# Side-chain changes in a minibinder against a bacterial polyketide cyclase/dehydrase

The surface covered by the binder on this bacterial polyketide cyclase/dehydrase consisted of an exposed β-strand edge and the helical stretch beside it. The 63-residue minibinder laid its first strand along that edge, with loops and a helix reaching the surrounding surface. No binder described here was made or assayed, and all structures and binding effects are computed.

Target sequence: MTDVREPDAPASGAAKAGTQDFLASATVTVGANMHDIWAVWVDVNAWKSWDTGIESTKLHGNFKAGNTFTLTPAGGQPMEVTITSATQGEEFSDETVLPFGTIRTSHRMEPLGALVRLTHEVRAEIAEDAVEMFGVKIWPHLQSGLSTALNELAEIVAN

Starting binder sequence: MIEQFNEEFFLTKELAEEEVKELLEFRKSSGKKFEKFEIEIGKSQKAKNGREYYILKFTYIIK

This is the structural model for those sequences.
Amino acid sequence: MTDVREPDAPASGAAKAGTQDFLASATVTVGANMHDIWAVWVDVNAWKSWDTGIESTKLHGNFKAGNTFTLTPAGGQPMEVTITSATQGEEFSDETVLPFGTIRTSHRMEPLGALVRLTHEVRAEIAEDAVEMFGVKIWPHLQSGLSTALNELAEIVAN
Amino acid sequence: MIEQFNEEFFLTKELAEEEVKELLEFRKSSGKKFEKFEIEIGKSQKAKNGREYYILKFTYIIK
């Protein structure tokens, strides 16, 4: 009774046995102030103004790890999202738990000379029996919206 | 100037090809001037659980 999925054993933070990881990332390099980027990230209630995949968002309490916001995707149902990490002017991450898996999103910025490199990533860990439904019906739209939203954010903060 | 690089995971090549069509439509309909617009679907790869998948990479620059 040997799990031979990976010779070096499953990596921490990767897919568990009986799940499939989906990963997408979008990175933009733009002339902007990191303070302005942070201000856009923490203004959760305004996210629909630059992310057309969002119908509405509502932050509950302060923007800090452990607090939540409600996100309603365009054409979808409201979801409760937990902020899992928030480091001012650097990054924040969040997590959504669903019946068929977990979606984790990370957002980070780093100075690159006179520019800022801004990265948004989505990692979904999906139960095996939901992989085809998720990978065909949900994931393509979720990940394509990632790059579009990041482009709009970059245009808002570019100077 | 905005420079963007993206990597996207797809279960099938056909799904990745559908995204290519959407990216080309974005280029056409955006009204933006692109200095670079490059798209590549990589060869099939295997996940840790043995499933076949495809990575779409694309890069663009807008001035």
């Amino acid at each position: 009774m040997t799990d031979v999925r990976e010779p070096d054993a499953p990596a921490s933070g990767a897919a568990k046995a009986g799940t499939q990881d989906f990963l997408a990332s979008a990175t933009v390099t733009v002339g902007a102030n990191m303070h302005d980027i942070w201000a856009v990230w923490v203004d959760v209630n305004a996210w629909k103004s630059w992310d057309t995949g969002i119908e509405s968002t509502k932050l509950h309490g302060n923007f800090k790890a452990g607090n939540t916001f409600t996100l309603t995707p365009a054409g979808g149902q409201p979801m409760e999202v937990t902020i899992t990490s928030a480091t001012q002017g650097e990054e924040f991450s969040d997590e959504t738990v669903l019946p068929f898996g977990t979606i984790r999103t990370s957002h980070r910025m780093e100075p690159l000379g006179a520019l800022v490199r801004l990265t948004h990533e989505v990692r979904a860990e999906i139960a095996e029996d939901a992989v085809e439904m998720f990978g065909v019906k949900i994931w393509p739209h979720l990940q394509s919206g990632l790059s579009t939203a990041l482009n709009e954010l970059a245009e808002i903060v570019a100077n | 100037m905005i420079e963007q690089f993206n990597e996207e995971f797809f279960l099938t090549k056909e799904l990745a090809e559908e995204e290519v069509k959407e990216l080309l439509e974005f280029r056409k309909s955006s009204g933006k001037k692109f200095e670079k617009f490059e798209i590549e679907i990589g060869k099939s790869q295997k996940a840790k659980n043995g499933r076949e998948y495809y990575i779409l990479k694309f890069t663009y620059i807008i001035k």

In the starting model, binder residues Glu3, Phe5 and Glu7 paired through their backbones with target Thr29, Thr27 and Ser25. Each variant was built on and compared with the best design so far, called the parent. All changes were made in the binder.

## The first strand and its surroundings

For the Glu8Phe + Glu19Lys variant, the predicted affinity improved greatly. Binder Glu8 had packed against target Gln143, and Phe8 extended this contact to Ser147. On the binder's helix, Glu19 had only grazed target Ser144, whereas Lys19 hydrogen-bonded to it. Both changes plausibly gave a better fit to this uncharged part of the target helix, although their contributions could not be separated. The variant became the parent.

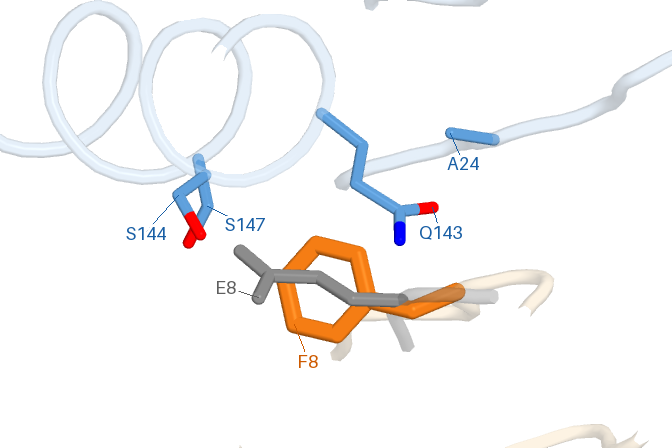
Glu8Phe near target Gln143, Ser144 and Ser147, with the old side chain in gray, the new one in orange and target residues in blue. In every panel, a dashed line is a polar contact in that particular model; only those that persist from model to model count as bonds in the text.

With Leu11Asn + Ile55Leu, the predicted affinity fell sharply, and the complex could not be modelled reliably. Leu11, in the loop after the first strand, had rested against target Phe22, Val131 and Gly135, while Ile55 had made no stable target contact. A small polar side chain probably suited that hydrophobic patch poorly, but an effect of Leu55 on the binder's fold could not be excluded. The parent was retained.

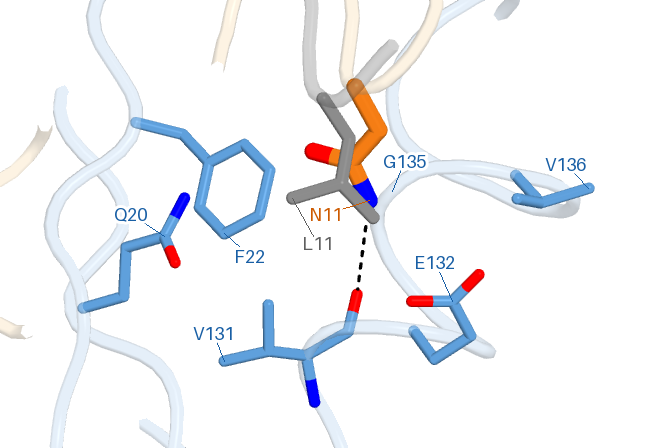
Leu11Asn beside target Phe22, Val131 and Gly135.

Introducing Glu38Gln left the predicted affinity essentially unchanged. Neither side chain at this position on the binder's second strand engaged the target consistently, so removing the charge probably mattered little. The change was not kept.

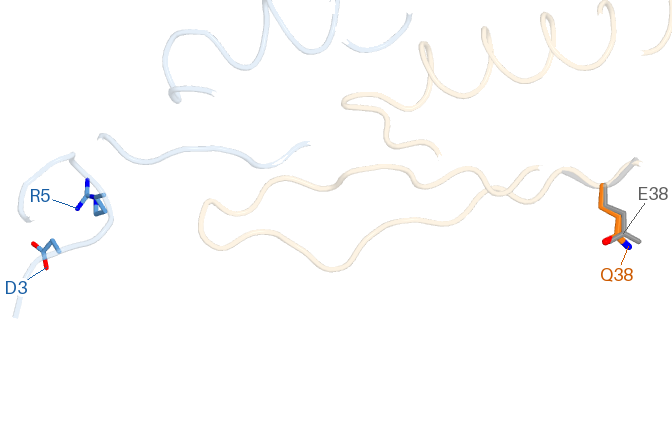
Glu38Gln with target Asp3 and Arg5.

Relative to the parent, Phe9Met was predicted to favor complex formation. Like Phe9, Met9 packed against target Phe22 and made backbone hydrogen bonds with target Trp139 and Gln143. The contacts therefore did not explain the gain, though a flexible side chain may have fitted more easily than a rigid ring. Met9 was carried forward.

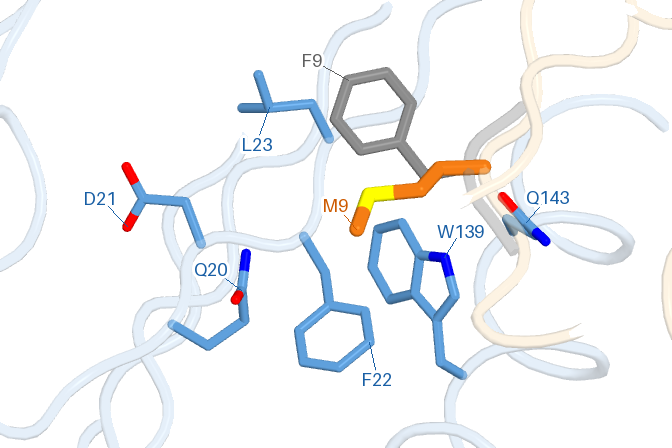
Phe9Met among target Phe22, Trp139 and Gln143.

Phe8Trp yielded a binder predicted to be equivalent to the parent. Trp8 kept the packing on target Gln143 and Ser147 and added hydrogen bonds to Ser147 and the Gln143 backbone. Binder Gln4, however, lost a hydrogen bond to Ser147, which may have offset the additions. Phe8 stayed.

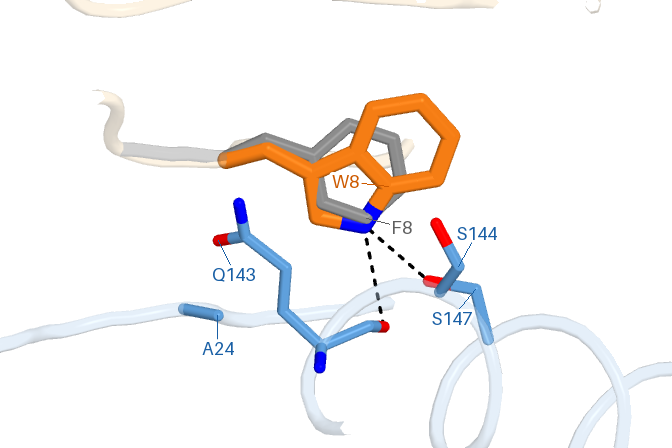
Phe8Trp against target Gln143 and Ser147.

Once Phe5Glu + Phe8Leu + Arg51Tyr was introduced, the modelled interaction persisted at about the same strength. Glu5 preserved the backbone pairing with target Thr27, while Leu8 touched Gln143 but no longer Ser147. On the binder's fourth strand, Tyr51 kept Arg51's packing on target Val131 but gave up its hydrogen bond to Gln20 and its salt bridge with Glu128. Those polar contacts appeared dispensable in this combination, which was not adopted.

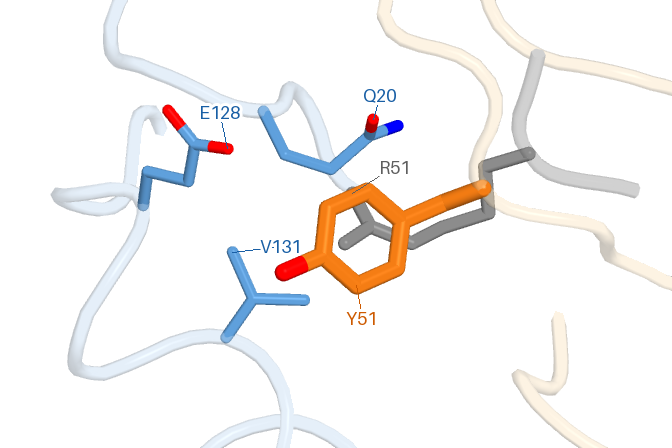
Arg51Tyr near target Gln20, Glu128 and Val131.

## Both ends of the interface

For the Tyr60Ser variant, the predicted affinity held steady. The short serine lost the hydrogen bond that Tyr60 had made to target Asn151, and the salt bridge between binder Lys32 and target Glu155 also disappeared. New contacts from the binder's N-terminus to target Thr29, Leu115 and Ala154 may have compensated. Tyr60 was retained.

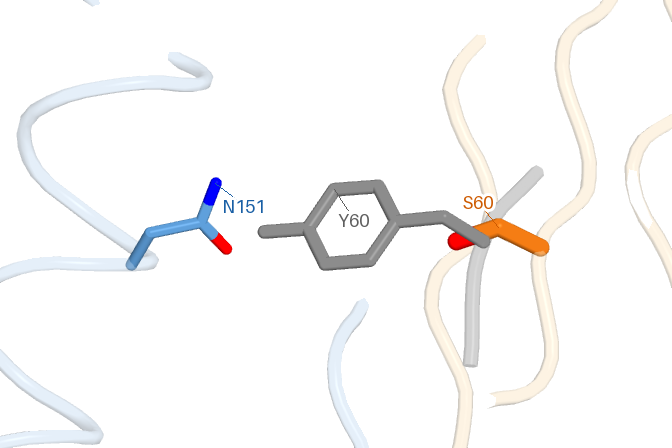
Tyr60Ser beside target Asn151.

With Phe5Leu + Phe10Asp + Leu11Tyr, the predicted affinity stayed roughly where it was. Leu5 kept the pairing with target Thr27, and Asp10 hydrogen-bonded to target Gln143, which Phe10 had only brushed. Tyr11 remained on target Phe22 but exchanged Val131 and Gly135 for packing and hydrogen bonds with Gln20 and Asp21. A large aromatic residue thus seemed acceptable at position 11, at least alongside these changes. The parent was unchanged.

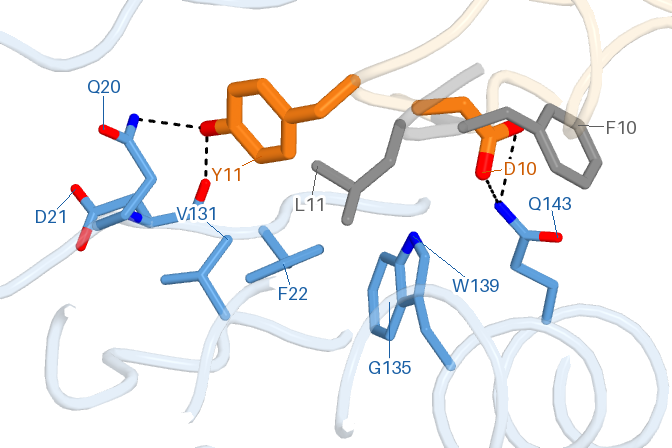
Leu11Tyr and Phe10Asp with target Gln20, Asp21, Phe22 and Gln143.

Introducing Asn49Tyr preserved the predicted affinity. In the parent, this binder loop residue had made only glancing contact with target Gln20 and Glu128, and Tyr49 touched Ala17 and Gly18 just as lightly. The ring apparently found little to pack against and was not kept.

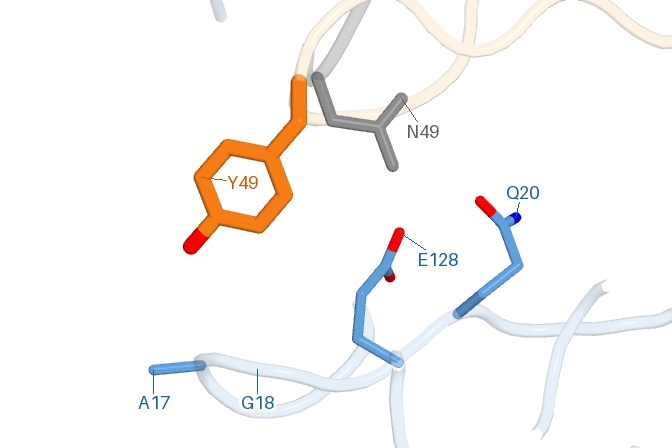
Asn49Tyr near target Ala17, Gly18, Gln20 and Glu128.

Relative to the parent, Glu3Asp + Gln4Glu + Lys32Arg seemed to leave predicted complex formation unaffected. Asp3 maintained the backbone pairing with target Thr29. Glu4 still packed on target Val28 but hydrogen-bonded to Asn151 instead of Ser147, and Arg32 did not reproduce Lys32's salt bridge with Glu155. This end of the interface appeared to accept alternative polar arrangements. None of the changes was carried forward.

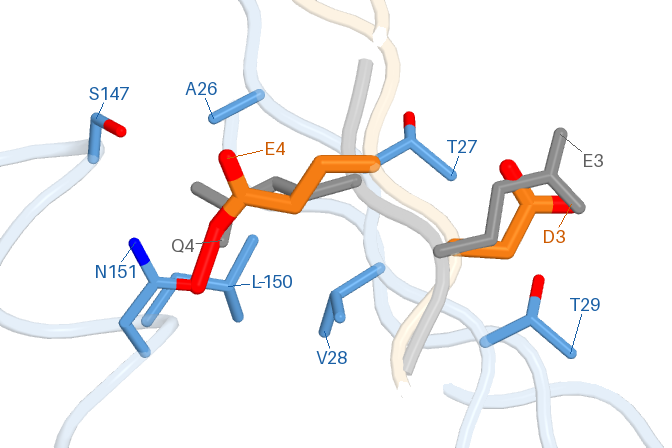
Gln4Glu and Glu3Asp near target Val28, Thr29, Ser147 and Asn151.

## Binder positions around target Phe22 and Gln20

Leu11Lys + Lys32Arg yielded a far looser predicted binder, with no dependable placement on the target. The changes replaced the leucine lying on target Phe22, Val131 and Gly135 and the lysine paired with Glu155. Because Arg32 had been tolerated in the preceding variant, the likelier cause was the charge brought into the hydrophobic patch by Lys11. The variant was discarded.

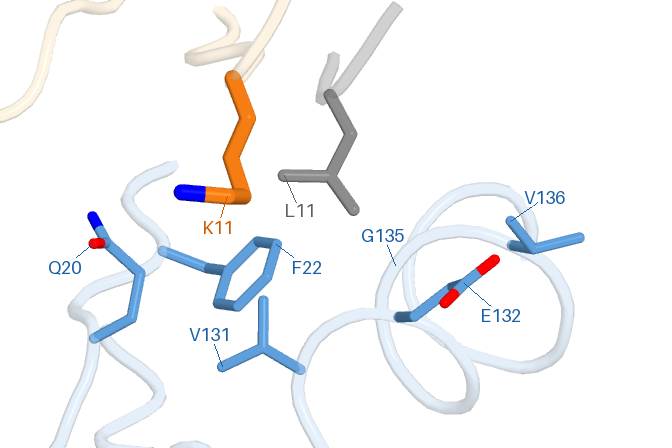
Leu11Lys beside target Phe22, Val131 and Gly135.

Once Met9Gln was introduced, the modelled interaction remained about as strong as before. Gln9 kept the backbone hydrogen bonds with target Trp139 and Gln143 and traded packing on Phe22 for packing on Leu23 and a hydrogen bond to its backbone. Together with Phe9Met, this suggested that an unbranched, flexible side chain mattered more here than hydrophobicity. Met9 remained in the parent.

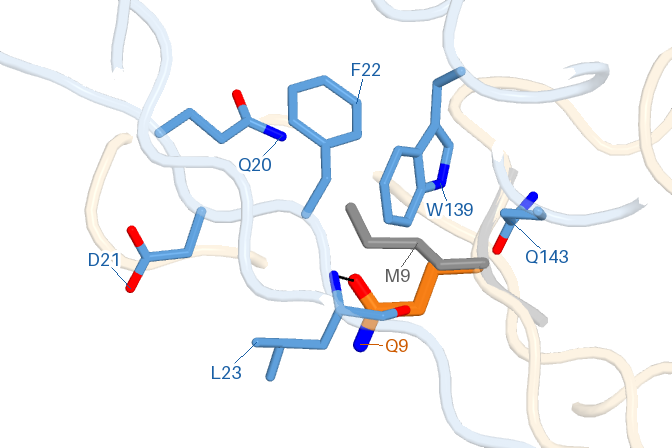
Met9Gln near target Phe22, Leu23, Trp139 and Gln143.

For the Leu11Ala variant, the predicted affinity declined. Ala11 reached target Gly135 but not Phe22 or Val131. The binder also shifted, losing the links from its Lys32 and Tyr60 to target Glu155 and Asn151 at the far end. This single change suggested that bulk at position 11 helped to seat the whole binder, and Leu11 was kept.

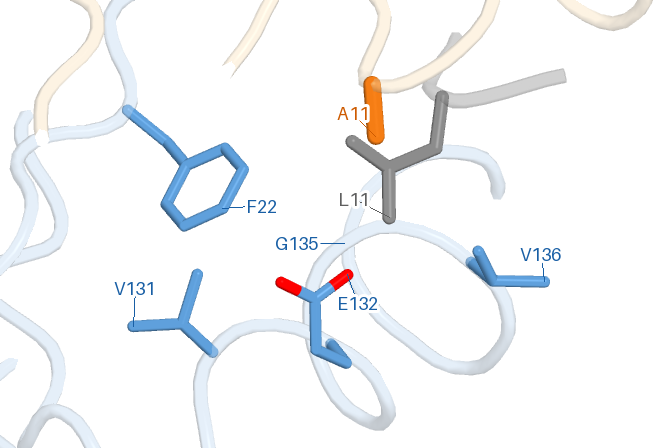
Leu11Ala with target Phe22, Val131 and Gly135.

With Ala47Ser, the predicted affinity rose. Ala47, on the binder's third strand, had made no lasting target contact, whereas Ser47 hydrogen-bonded to target Gln20. Nearby, binder Asn49 gained a hydrogen bond to the backbone of target Thr19. The hydroxyl probably secured this polar margin while adding little bulk, and the variant became the parent.

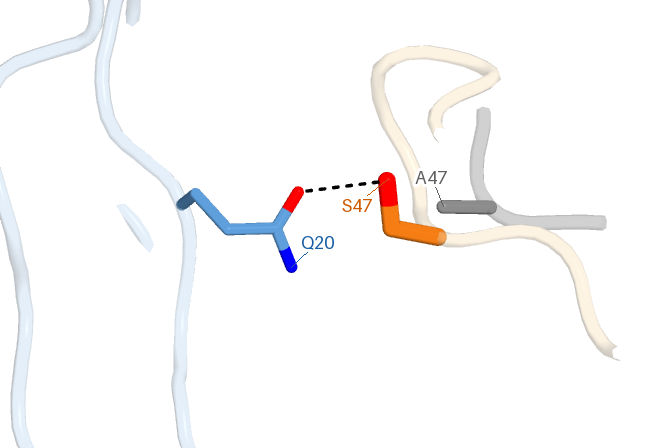
Ala47Ser next to target Gln20.

Introducing Ser47Gln lowered the predicted affinity. Gln47 packed on target Gln20 and Asp21 and hydrogen-bonded to the Asp21 backbone, but the bond to Gln20 was lost, as was that between binder Asn49 and target Thr19. The longer side chain apparently disrupted the arrangement that serine had supported. Ser47 was retained.

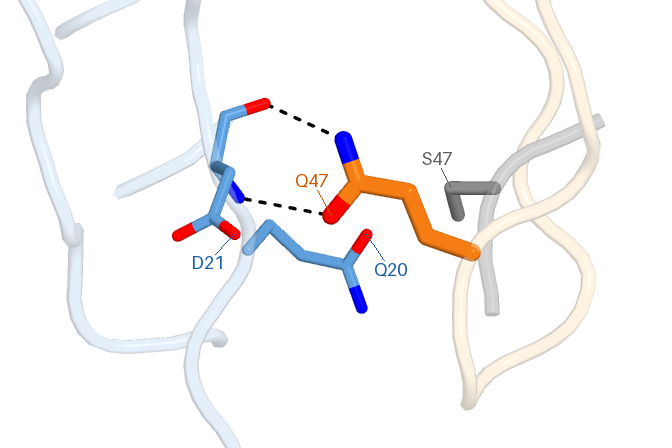
Ser47Gln beside target Gln20 and Asp21.

## The paired strand and the binder helix

Relative to the parent, Glu3Arg + Phe5Thr + Phe26Trp was predicted to favor complex formation. Arg3 and Thr5 kept the backbone pairing with target Thr29 and Thr27, and helix position 26 had no steady target contact before or after. Elsewhere, binder Asn49 gained a hydrogen bond to target Glu128, while Arg51 stopped packing on Gln20. The contacts offered no clear explanation, although threonine's preference for β-strands may have helped. All three changes were carried forward, with none credited individually.

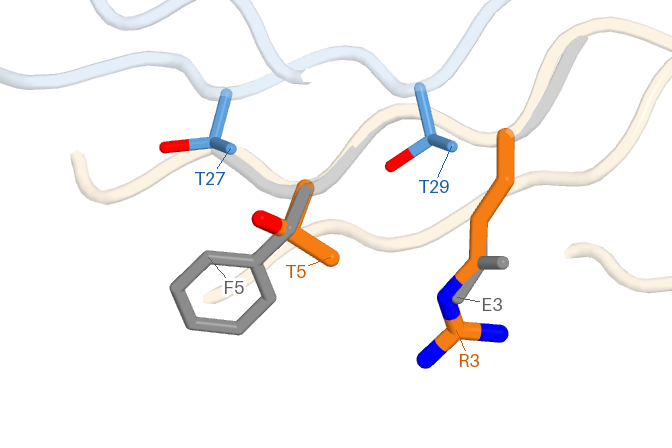
Glu3Arg and Phe5Thr opposite target Thr29 and Thr27.

Asn6Pro yielded a much looser predicted binder. Asn6 had hydrogen-bonded to target Ser147, whereas Pro6 only packed against it, and binder Ile2 and Gln4 lost their packing on target Ala154 and Asn151. Proline lacks a backbone NH and restricts the chain's geometry, so it probably distorted the paired strand. The change was rejected.

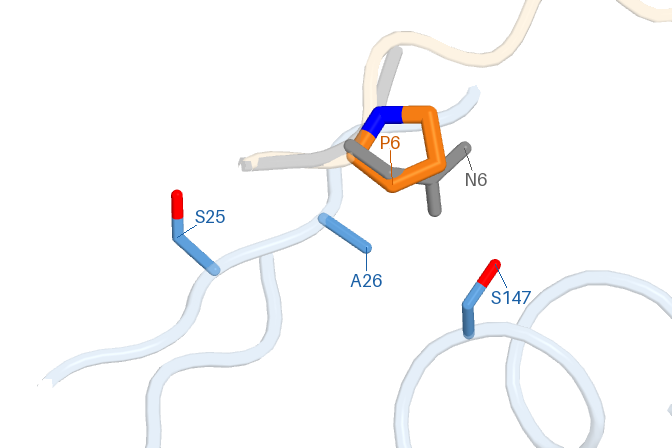
Asn6Pro near target Ser25, Ala26 and Ser147.

## Features favored by the predictions

The best design combined Glu3Arg, Phe5Thr, Glu8Phe, Phe9Met, Glu19Lys, Phe26Trp and Ala47Ser. Its interface was modelled with confidence, and it was predicted to bind far better than the starting design.

Final binder sequence: MIRQTNEFMFLTKELAEEKVKELLEWRKSSGKKFEKFEIEIGKSQKSKNGREYYILKFTYIIK

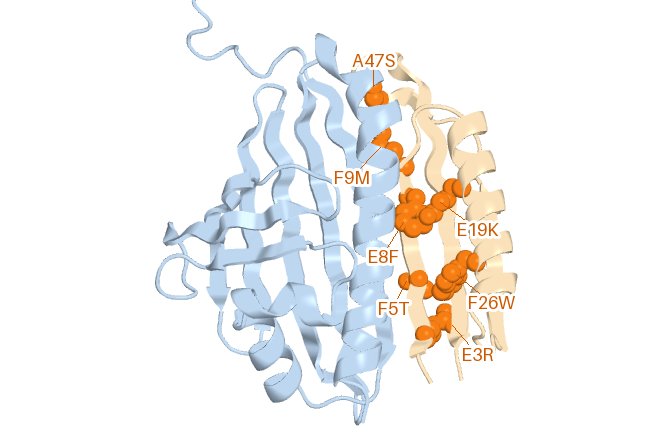
The whole final complex, with the target in pale blue, the binder in pale orange and side chains that differ from the start as orange spheres.

The predictions favored a regular first strand pairing binder positions 3, 5 and 7 with target Thr29, Thr27 and Ser25. Varied side chains were accepted at positions 3 and 5, while proline at position 6 was strongly disfavored. Position 11 called for a bulky, largely nonpolar residue against target Phe22, with leucine also covering Val131 and Gly135. Alanine there weakened predicted binding, and variants carrying asparagine or lysine weakened it severely.

Along the target helix, the models favored a hydrophobic residue at binder position 8 against Gln143, introduced together with a lysine at position 19 that reached Ser144. They also preferred a flexible methionine or glutamine at position 9 and, by target Gln20, a small serine at position 47 over alanine or glutamine. The polar contacts of binder Lys32, Arg51 and Tyr60 appeared replaceable, and additional hydrogen bonds did not in themselves ensure tighter predicted binding.